Substitutions in a minibinder against a DUF2461 domain-containing protein

The target, a DUF2461 domain-containing protein from Actinomycetes: MSRRFSGWPVTAFDVLLELDGDPPAAVREDCREDREQLVRAPMIALLQDLADADDDYDDFTVEGYVSPYYGRWQHQYATIRIARYVAIDLAFDLDGLRLSARWWPADADQRDRYRAAVDDNRSGSELADIVVTLQRRGCRISGDLMKRTPRDYCADHPRGELLRRRSLICELPLGCEEWLHTPEVVERVLAAAAELEPLTSWLATHVALHQPARSGRRLNP

The starting design, a 64-residue minibinder: MTEDQFEALEYLDHAIGSLSLNISETMAKGDRTEEDIEEVIELSRKLRKAVKAFLDVLEEVESQ

The two are predicted to dock like this:
Amino acid sequence: MSRRFSGWPVTAFDVLLELDGDPPAAVREDCREDREQLVRAPMIALLQDLADADDDYDDFTVEGYVSPYYGRWQHQYATIRIARYVAIDLAFDLDGLRLSARWWPADADQRDRYRAAVDDNRSGSELADIVVTLQRRGCRISGDLMKRTPRDYCADHPRGELLRRRSLICELPLGCEEWLHTPEVVERVLAAAAELEPLTSWLATHVALHQPARSGRRLNP
Amino acid sequence: MTEDQFEALEYLDHAIGSLSLNISETMAKGDRTEEDIEEVIELSRKLRKAVKAFLDVLEEVESQ
Repeated sequence: MSRRFSGWPVTAFDVLLELDGDPPAAVREDCREDREQLVRAPMIALLQDLADADDDYDDFTVEGYVSPYYGRWQHQYATIRIARYVAIDLAFDLDGLRLSARWWPADADQRDRYRAAVDDNRSGSELADIVVTLQRRGCRISGDLMKRTPRDYCADHPRGELLRRRSLICELPLGCEEWLHTPEVVERVLAAAAELEPLTSWLATHVALHQPARSGRRLNP
Repeated sequence: MTEDQFEALEYLDHAIGSLSLNISETMAKGDRTEEDIEEVIELSRKLRKAVKAFLDVLEEVESQ
């Protein structure tokens, strides 16, 4: 069984350390080629192996080096698009590797459907159980939260916290361990993605209605 | 326009839309509190930053 991803080289962290904080433009330019070869190219290989392993993961983007909003220079991101505004994000940096299930930026139609699905006892209880399970697995739940229950819903709703969500992100850290330098990363990421699948499936089914992500673009390394 | 610039604009467009929707939802409440108004102020500051970042990317693109 052949893999493109063989691990991040140990020297990848040397490049990220030079880019830590707010590096001067000259440092950023001097690191550009090494950042591409030692940090970004391995992420591209990883995403290609994930797509080969599961067709659900074939619509991905590996973010570029210069991004004014999602990259401080020492962070490498990738996104696997599952449905409109529903994705699995990967992040590699000095803290290692983590995966997130993401429902964001969530338009008004999606928010209405989300709240209706949370209000429904069957689908709402299903989401609550998914979130509890993920929290037990070490996921951190975040996203924008209204301070008060949305209009048209009771302030004391049994699933009030979920109703107040404007977006929903579940972040699962994989850590910064020696296996990051080996092909084992592929299997660990596949296992983590499988743990997140109940959440992304619930969102795709009830909220996105399986609408395709708008980018449509495939990443070609 | 580079691929990185396009992706930054797409992200910022989504962030701007999301912040605008968040503000609209809070402003639409019938019995807004001081807490709701404070929320709108905080969201508006975030929106200003997102719009500035969006324009900075566009200015970079225009100069190419």

The binder laid two helices across a site built largely from loops. One part of the site was aromatic, with target Tyr69, Tyr70 and Trp104 meeting mainly the early turns of helix 1. The other was basic, with target Arg111, Arg115, Lys147, Arg148 and Arg166 facing the end of helix 1, the connecting loop and the start of helix 2. All structures and effects came from comparing predicted interfaces, and none was measured. Each variant was made from, and judged against, the current lead, initially the starting design.

The first variant, L12K, replaced a helix 1 leucine that rested against target Tyr69. It was computed to be strongly unfavorable, and the binder could no longer be placed with confidence. The tyrosine ring probably needed a nonpolar partner, and burying a lysine's charge beside it would be costly.

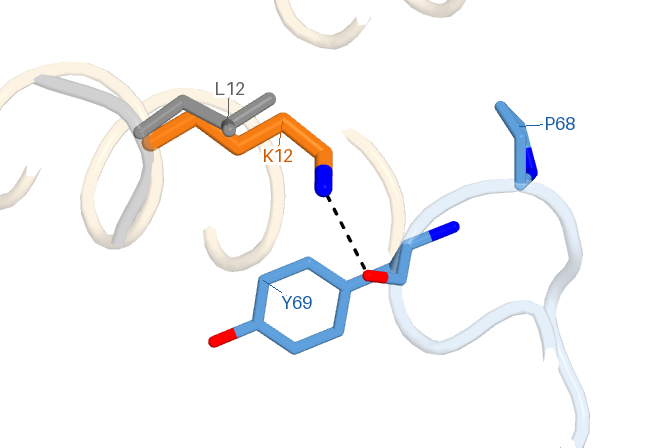
L12K beside target Pro68 and Tyr69, with the old side chain in gray, the new one in orange and target residues in blue. These views use one predicted model apiece and draw its polar contacts as dashes; the description keeps to bonds found in a majority of the models.

E10D+E25K changed two helix 1 glutamates. Glu10 had no consistent partner, whereas Glu25 lay against target Arg111 and formed salt bridges with Arg111, Arg115 and Arg166. The pair was computed to be highly unfavorable, leaving no reliable binding mode. A lysine repelled by the arginine cluster was the likelier cause, although the substitutions were not separated.

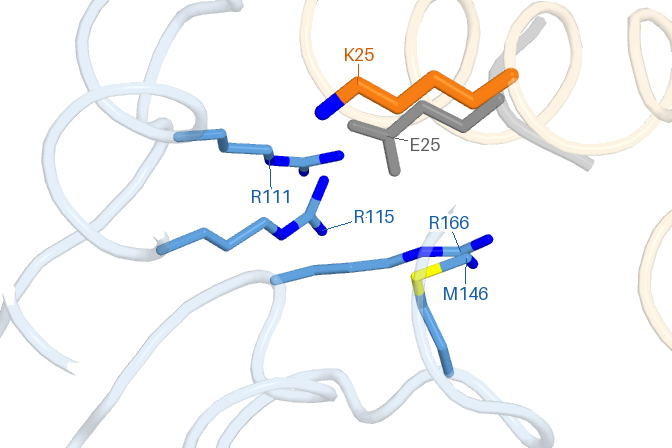
E25K, overlaid on the earlier design's pose, with target Arg111, Arg115, Met146 and Arg166.

On helix 2, E35W+E39W replaced two glutamates that both leaned on target Lys147, with Glu39 also pairing with target Arg166. The computed effect was very unfavorable, and the binder's position became uncertain. Either the loss of negative charge or the bulk of two indole rings could have been responsible.

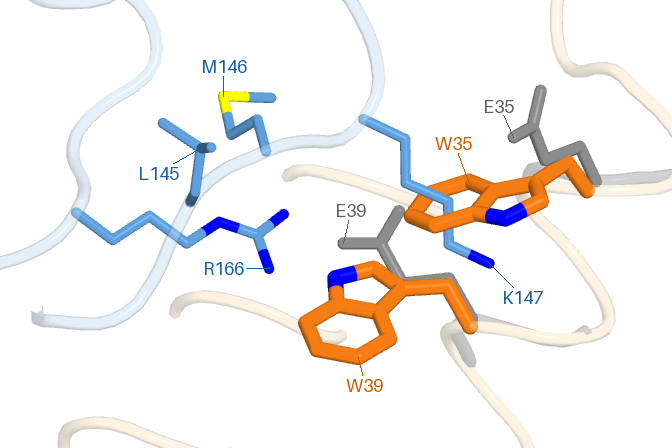
E35W+E39W, overlaid on the earlier design's pose, with target Leu145, Met146, Lys147 and Arg166.

E35R altered only binder Glu35, whose partner was target Lys147. This was computed to be strongly unfavorable, with no dependable placement of the binder. Reversing the charge presumably set up repulsion with the lysine, even though the original glutamate had made no salt bridge to it.

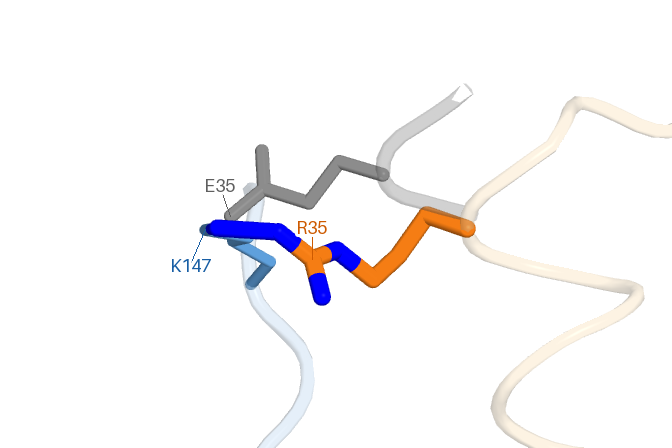
E35R next to target Lys147.

In the binder's loop, D31N put an amide in place of an aspartate that formed a salt bridge with target Arg148. The change was computed to be neutral and was not kept. Asn31 only grazed Arg148, while binder Glu42 picked up a salt bridge with target Lys147. The loop's ion pair was apparently either dispensable or offset by the new one.

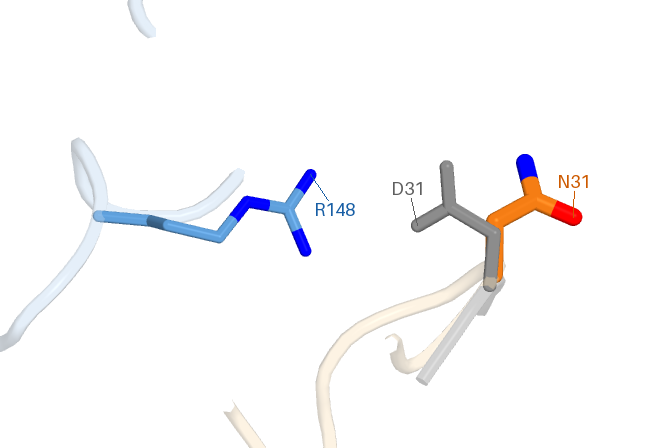
D31N next to target Arg148.

A15I+A50L enlarged two binder alanines: Ala15, which sat against target Trp104, and Ala50 on helix 2, which had no persistent contact. Together they were computed to be markedly unfavorable, and no convincing complex emerged. A branched isoleucine may have been too large for the space against the tryptophan, but the leucine could also have interfered.

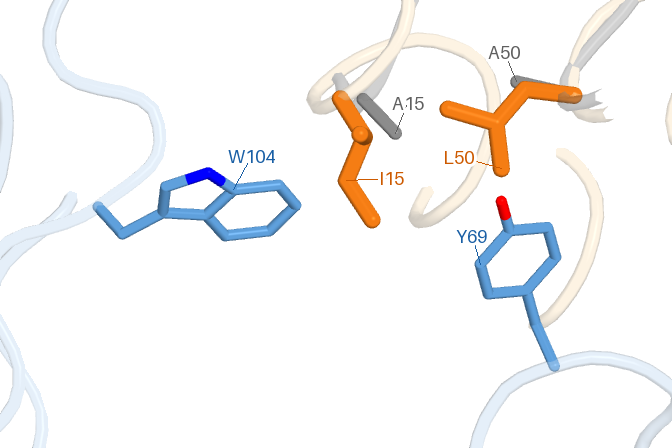
A15I+A50L, overlaid on the earlier design's pose, with target Tyr69 and Trp104.

E39K+L43F changed binder Glu39, which contacted target Lys147 and paired with Arg166, along with binder Leu43, which just brushed that arginine. This variant was computed to be very unfavorable and could not be positioned reliably. A lysine between two basic target residues was a plausible culprit, with an unknown contribution from the larger phenylalanine.

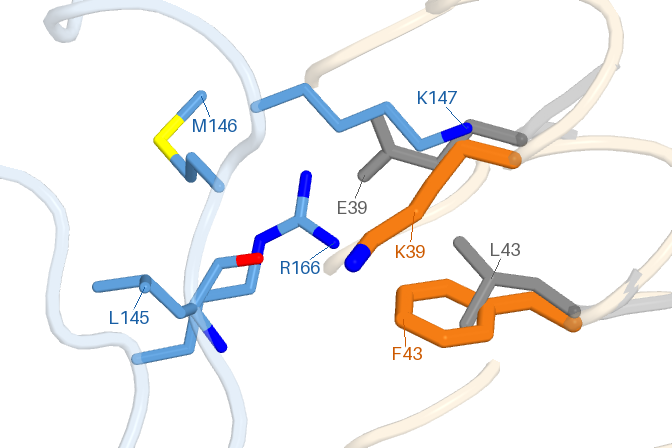
E39K+L43F, overlaid on the earlier design's pose, with target Leu145, Met146, Lys147 and Arg166.

E25Q kept the shape of binder Glu25 but removed the charge it presented to target Arg111, Arg115 and Arg166. It was computed to be strongly unfavorable, and the binding mode became uncertain. Glutamine can form hydrogen bonds but not salt bridges, so the arginine cluster seemed to require the carboxylate itself, a reading consistent with the earlier variant containing E25K.

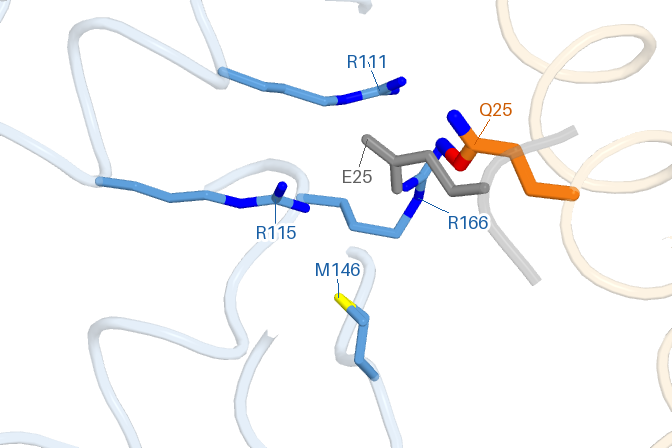
E25Q among target Arg111, Arg115, Met146 and Arg166.

H14I+A53Y involved both helices, as binder His14 lay on target Trp104 and Pro105 and binder Ala53 on target Tyr69. The computed effect was about neutral, so the starting design remained the current lead. Ile14 kept the histidine's partners, Tyr53 found no stable contact, and binder Thr33 came up against target Arg148. Position 14 appeared able to pack without an imidazole ring, although opposing effects of the two substitutions might have cancelled.

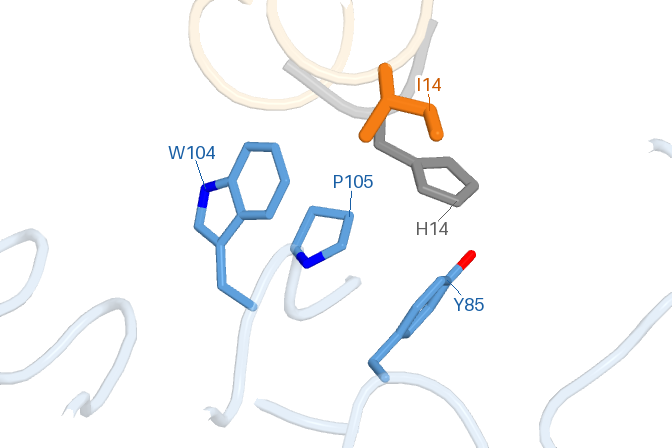
H14I with target Tyr85, Trp104 and Pro105.

L21Y replaced a helix 1 leucine nestled against target Asp107, Ala108 and Arg111. The substitution was computed to be highly unfavorable and gave no trustworthy complex. A longer, rigid phenol probably did not fit there, and it might also have disturbed Arg111, a partner of binder Glu25.

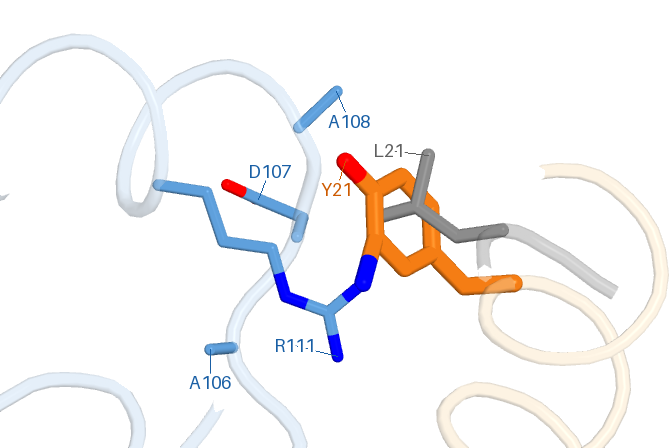
L21Y with target Ala106, Asp107, Ala108 and Arg111.

E7Q neutralized a helix 1 glutamate whose contact was a backbone hydrogen bond with target Tyr70. It was computed to be favorable, and the variant became the current lead. Gln7 instead formed a hydrogen bond to the backbone of target Gly64. An amide can donate a hydrogen bond where a carboxylate cannot, and shedding negative charge near target Glu63 may also have helped.

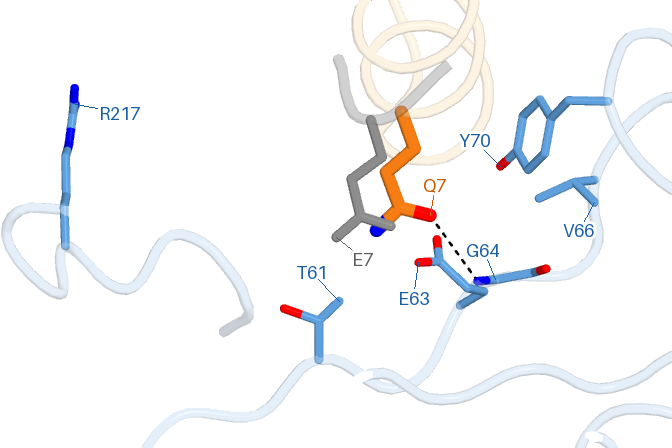
E7Q with nearby target residues, including Glu63, Gly64, Val66 and Tyr70.

At the end of helix 1, K29Q replaced a lysine lying close to the positive charge of target Arg148. The computed effect was favorable, and the substitution joined E7Q in the current lead. Gln29 made a hydrogen bond to the backbone of target Arg151. The gain likely reflected relief of repulsion together with a polar contact suited to this basic loop.

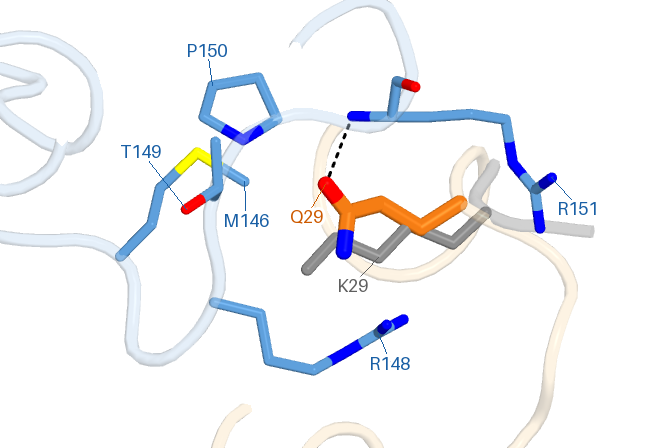
K29Q with target Met146, Arg148, Thr149, Pro150 and Arg151.

D4A+N22Q altered two polar residues of helix 1. In the current lead, Asp4 lay along target Gly64, Tyr65 and Val66 and hydrogen bonded to the Tyr65 backbone. Asn22 hydrogen bonded to target Arg111 and met Arg166 through packing and a backbone hydrogen bond. The pair was computed to be unfavorable. Ala4 touched only Gly64, while Gln22 stayed against Arg166 but bonded to target Asp144. Among other shifts, binder Leu21 lost target Arg111, binder His14 lost target Pro105, and binder Asp31 lost its salt bridge. The longer amide may have nudged the helix out of place, though neither substitution was tested alone.

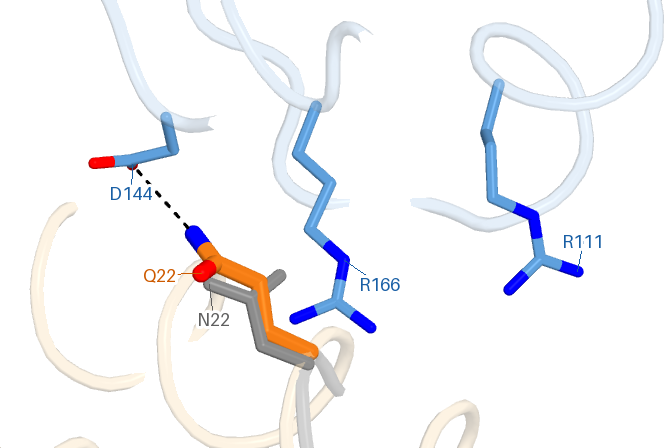
N22Q with target Arg111, Asp144 and Arg166.

D4W put a large aromatic residue where binder Asp4 had met target Gly64, Tyr65 and Val66. It was computed to make essentially no difference and was not carried forward. Trp4 rested on Val66 alone, and binder Asp31 again lost its salt bridge with target Arg148. The aspartate's hydrogen bond thus seemed replaceable, which pointed tentatively to N22Q as the liability in the preceding pair.

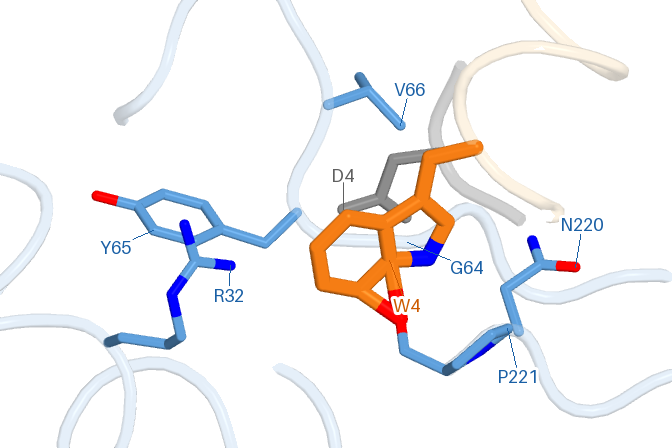
D4W with nearby target residues, including Gly64, Tyr65 and Val66.

R32L+D36E changed binder Arg32, a loop residue without a regular target partner, and binder Asp36, which formed a salt bridge from helix 2 to target Arg148. The combination was computed to be favorable, and both substitutions entered the current lead. Glu36 kept the bridge and also reached target Lys147, while Leu32 only skimmed Arg148. Binder Asp31 gave up its bridge, but binder Gly30 gained a backbone hydrogen bond with Arg148, binder Glu35 paired with Lys147, and binder Ser18 settled against target Trp104. A longer acidic side chain and the removal of a positive charge could each have suited this basic surface, so the credit could not be divided.

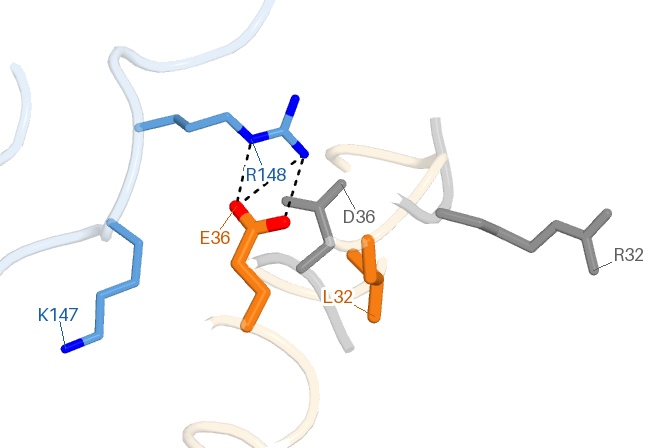
R32L+D36E with target Lys147 and Arg148.

E39K+K49N replaced binder Glu39, still against target Lys147 and paired with Arg166, and binder Lys49, which made glancing contact with target Tyr69. This was computed to be unfavorable. Lys39 found a salt bridge with target Asp144, and Asn49 remained peripheral. Binder Asn22 lost its hydrogen bond to Asp144 and rearranged on Arg166, while binder Glu25 shifted its packing from target Arg111 to Met146. The new ion pair probably did not repay the disturbance to this network. Every variant lacking Glu39 had fared worse, although each carried a second substitution.

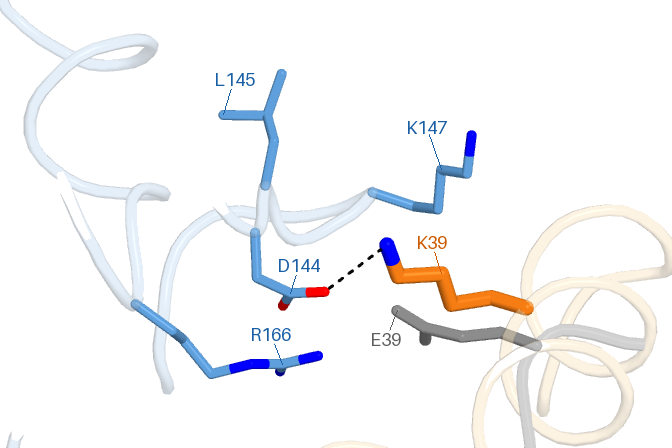
E39K with target Asp144, Leu145, Lys147 and Arg166.

S18L exchanged a helix 1 serine, which both touched and hydrogen bonded to target Trp104, for a larger nonpolar residue. The result was computed to be strongly unfavorable. Leu18 contacted target Trp104 and Pro105 without the hydrogen bond, while binder Tyr11 lost Trp104 and binder His14 lost both residues. Binder Glu39 also ended up near the like charge of target Asp144. The leucine seemed to act as a wedge, making its own contacts at its neighbors' expense.

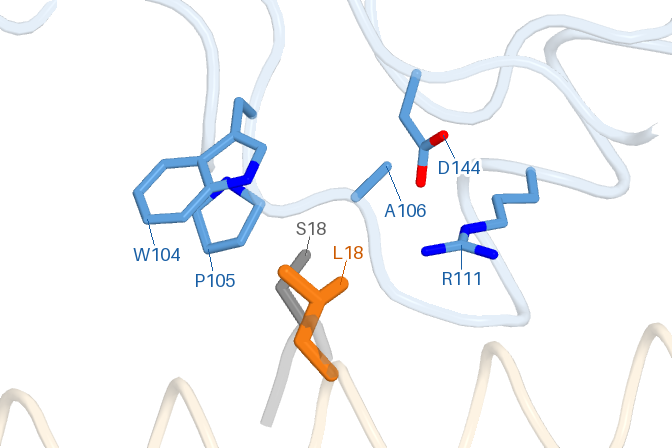
S18L with target Trp104, Pro105, Ala106, Arg111 and Asp144.

The best design overall carried E7Q+K29Q+R32L+D36E. It was computed to be far more favorable than the start, and its interface was predicted with confidence.

Its sequence: MTEDQFQALEYLDHAIGSLSLNISETMAQGDLTEEEIEEVIELSRKLRKAVKAFLDVLEEVESQ

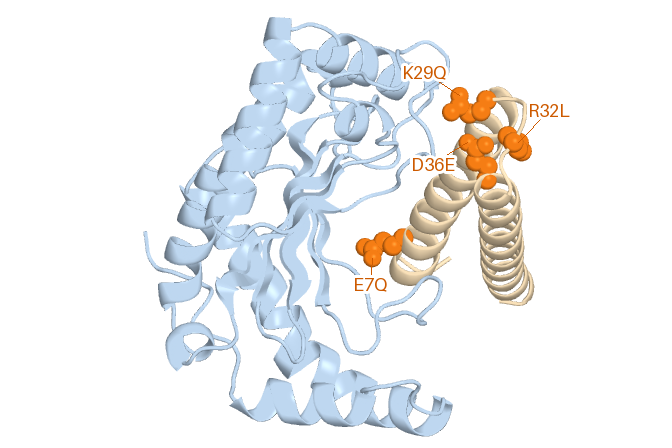
The whole final complex, with the target in pale blue, the binder in pale orange and the side chains that differ from the start as orange spheres.

Against the basic part of this target, the predictions favored an acidic binder face. The clearest requirement was a carboxylate at binder position 25, facing target Arg111, Arg115 and Arg166, where even glutamine did not suffice. Glutamates at 35, 36 and 39 served target Lys147, Arg148 and Arg166, and positive charge was best avoided at 25, 29, 35 and probably 39. Neutral amides suited other polar positions, with glutamines at 7 and 29 bonding to target backbone and, less certainly, asparagine preferred at 22.

For packing, the predictions favored close fit over added bulk. That meant binder Leu12 against target Tyr69, binder Leu21 against target Ala108 and Arg111, and binder Tyr11, His14, Ala15 and Ser18 around target Trp104. Binder positions 4, 14, 31 and 53 appeared more forgiving. The changes to avoid were a lysine at 12, a large aromatic ring at 21, and extra bulk at 18 and possibly 15, where small side chains seemed to let the helix sit close to the tryptophan.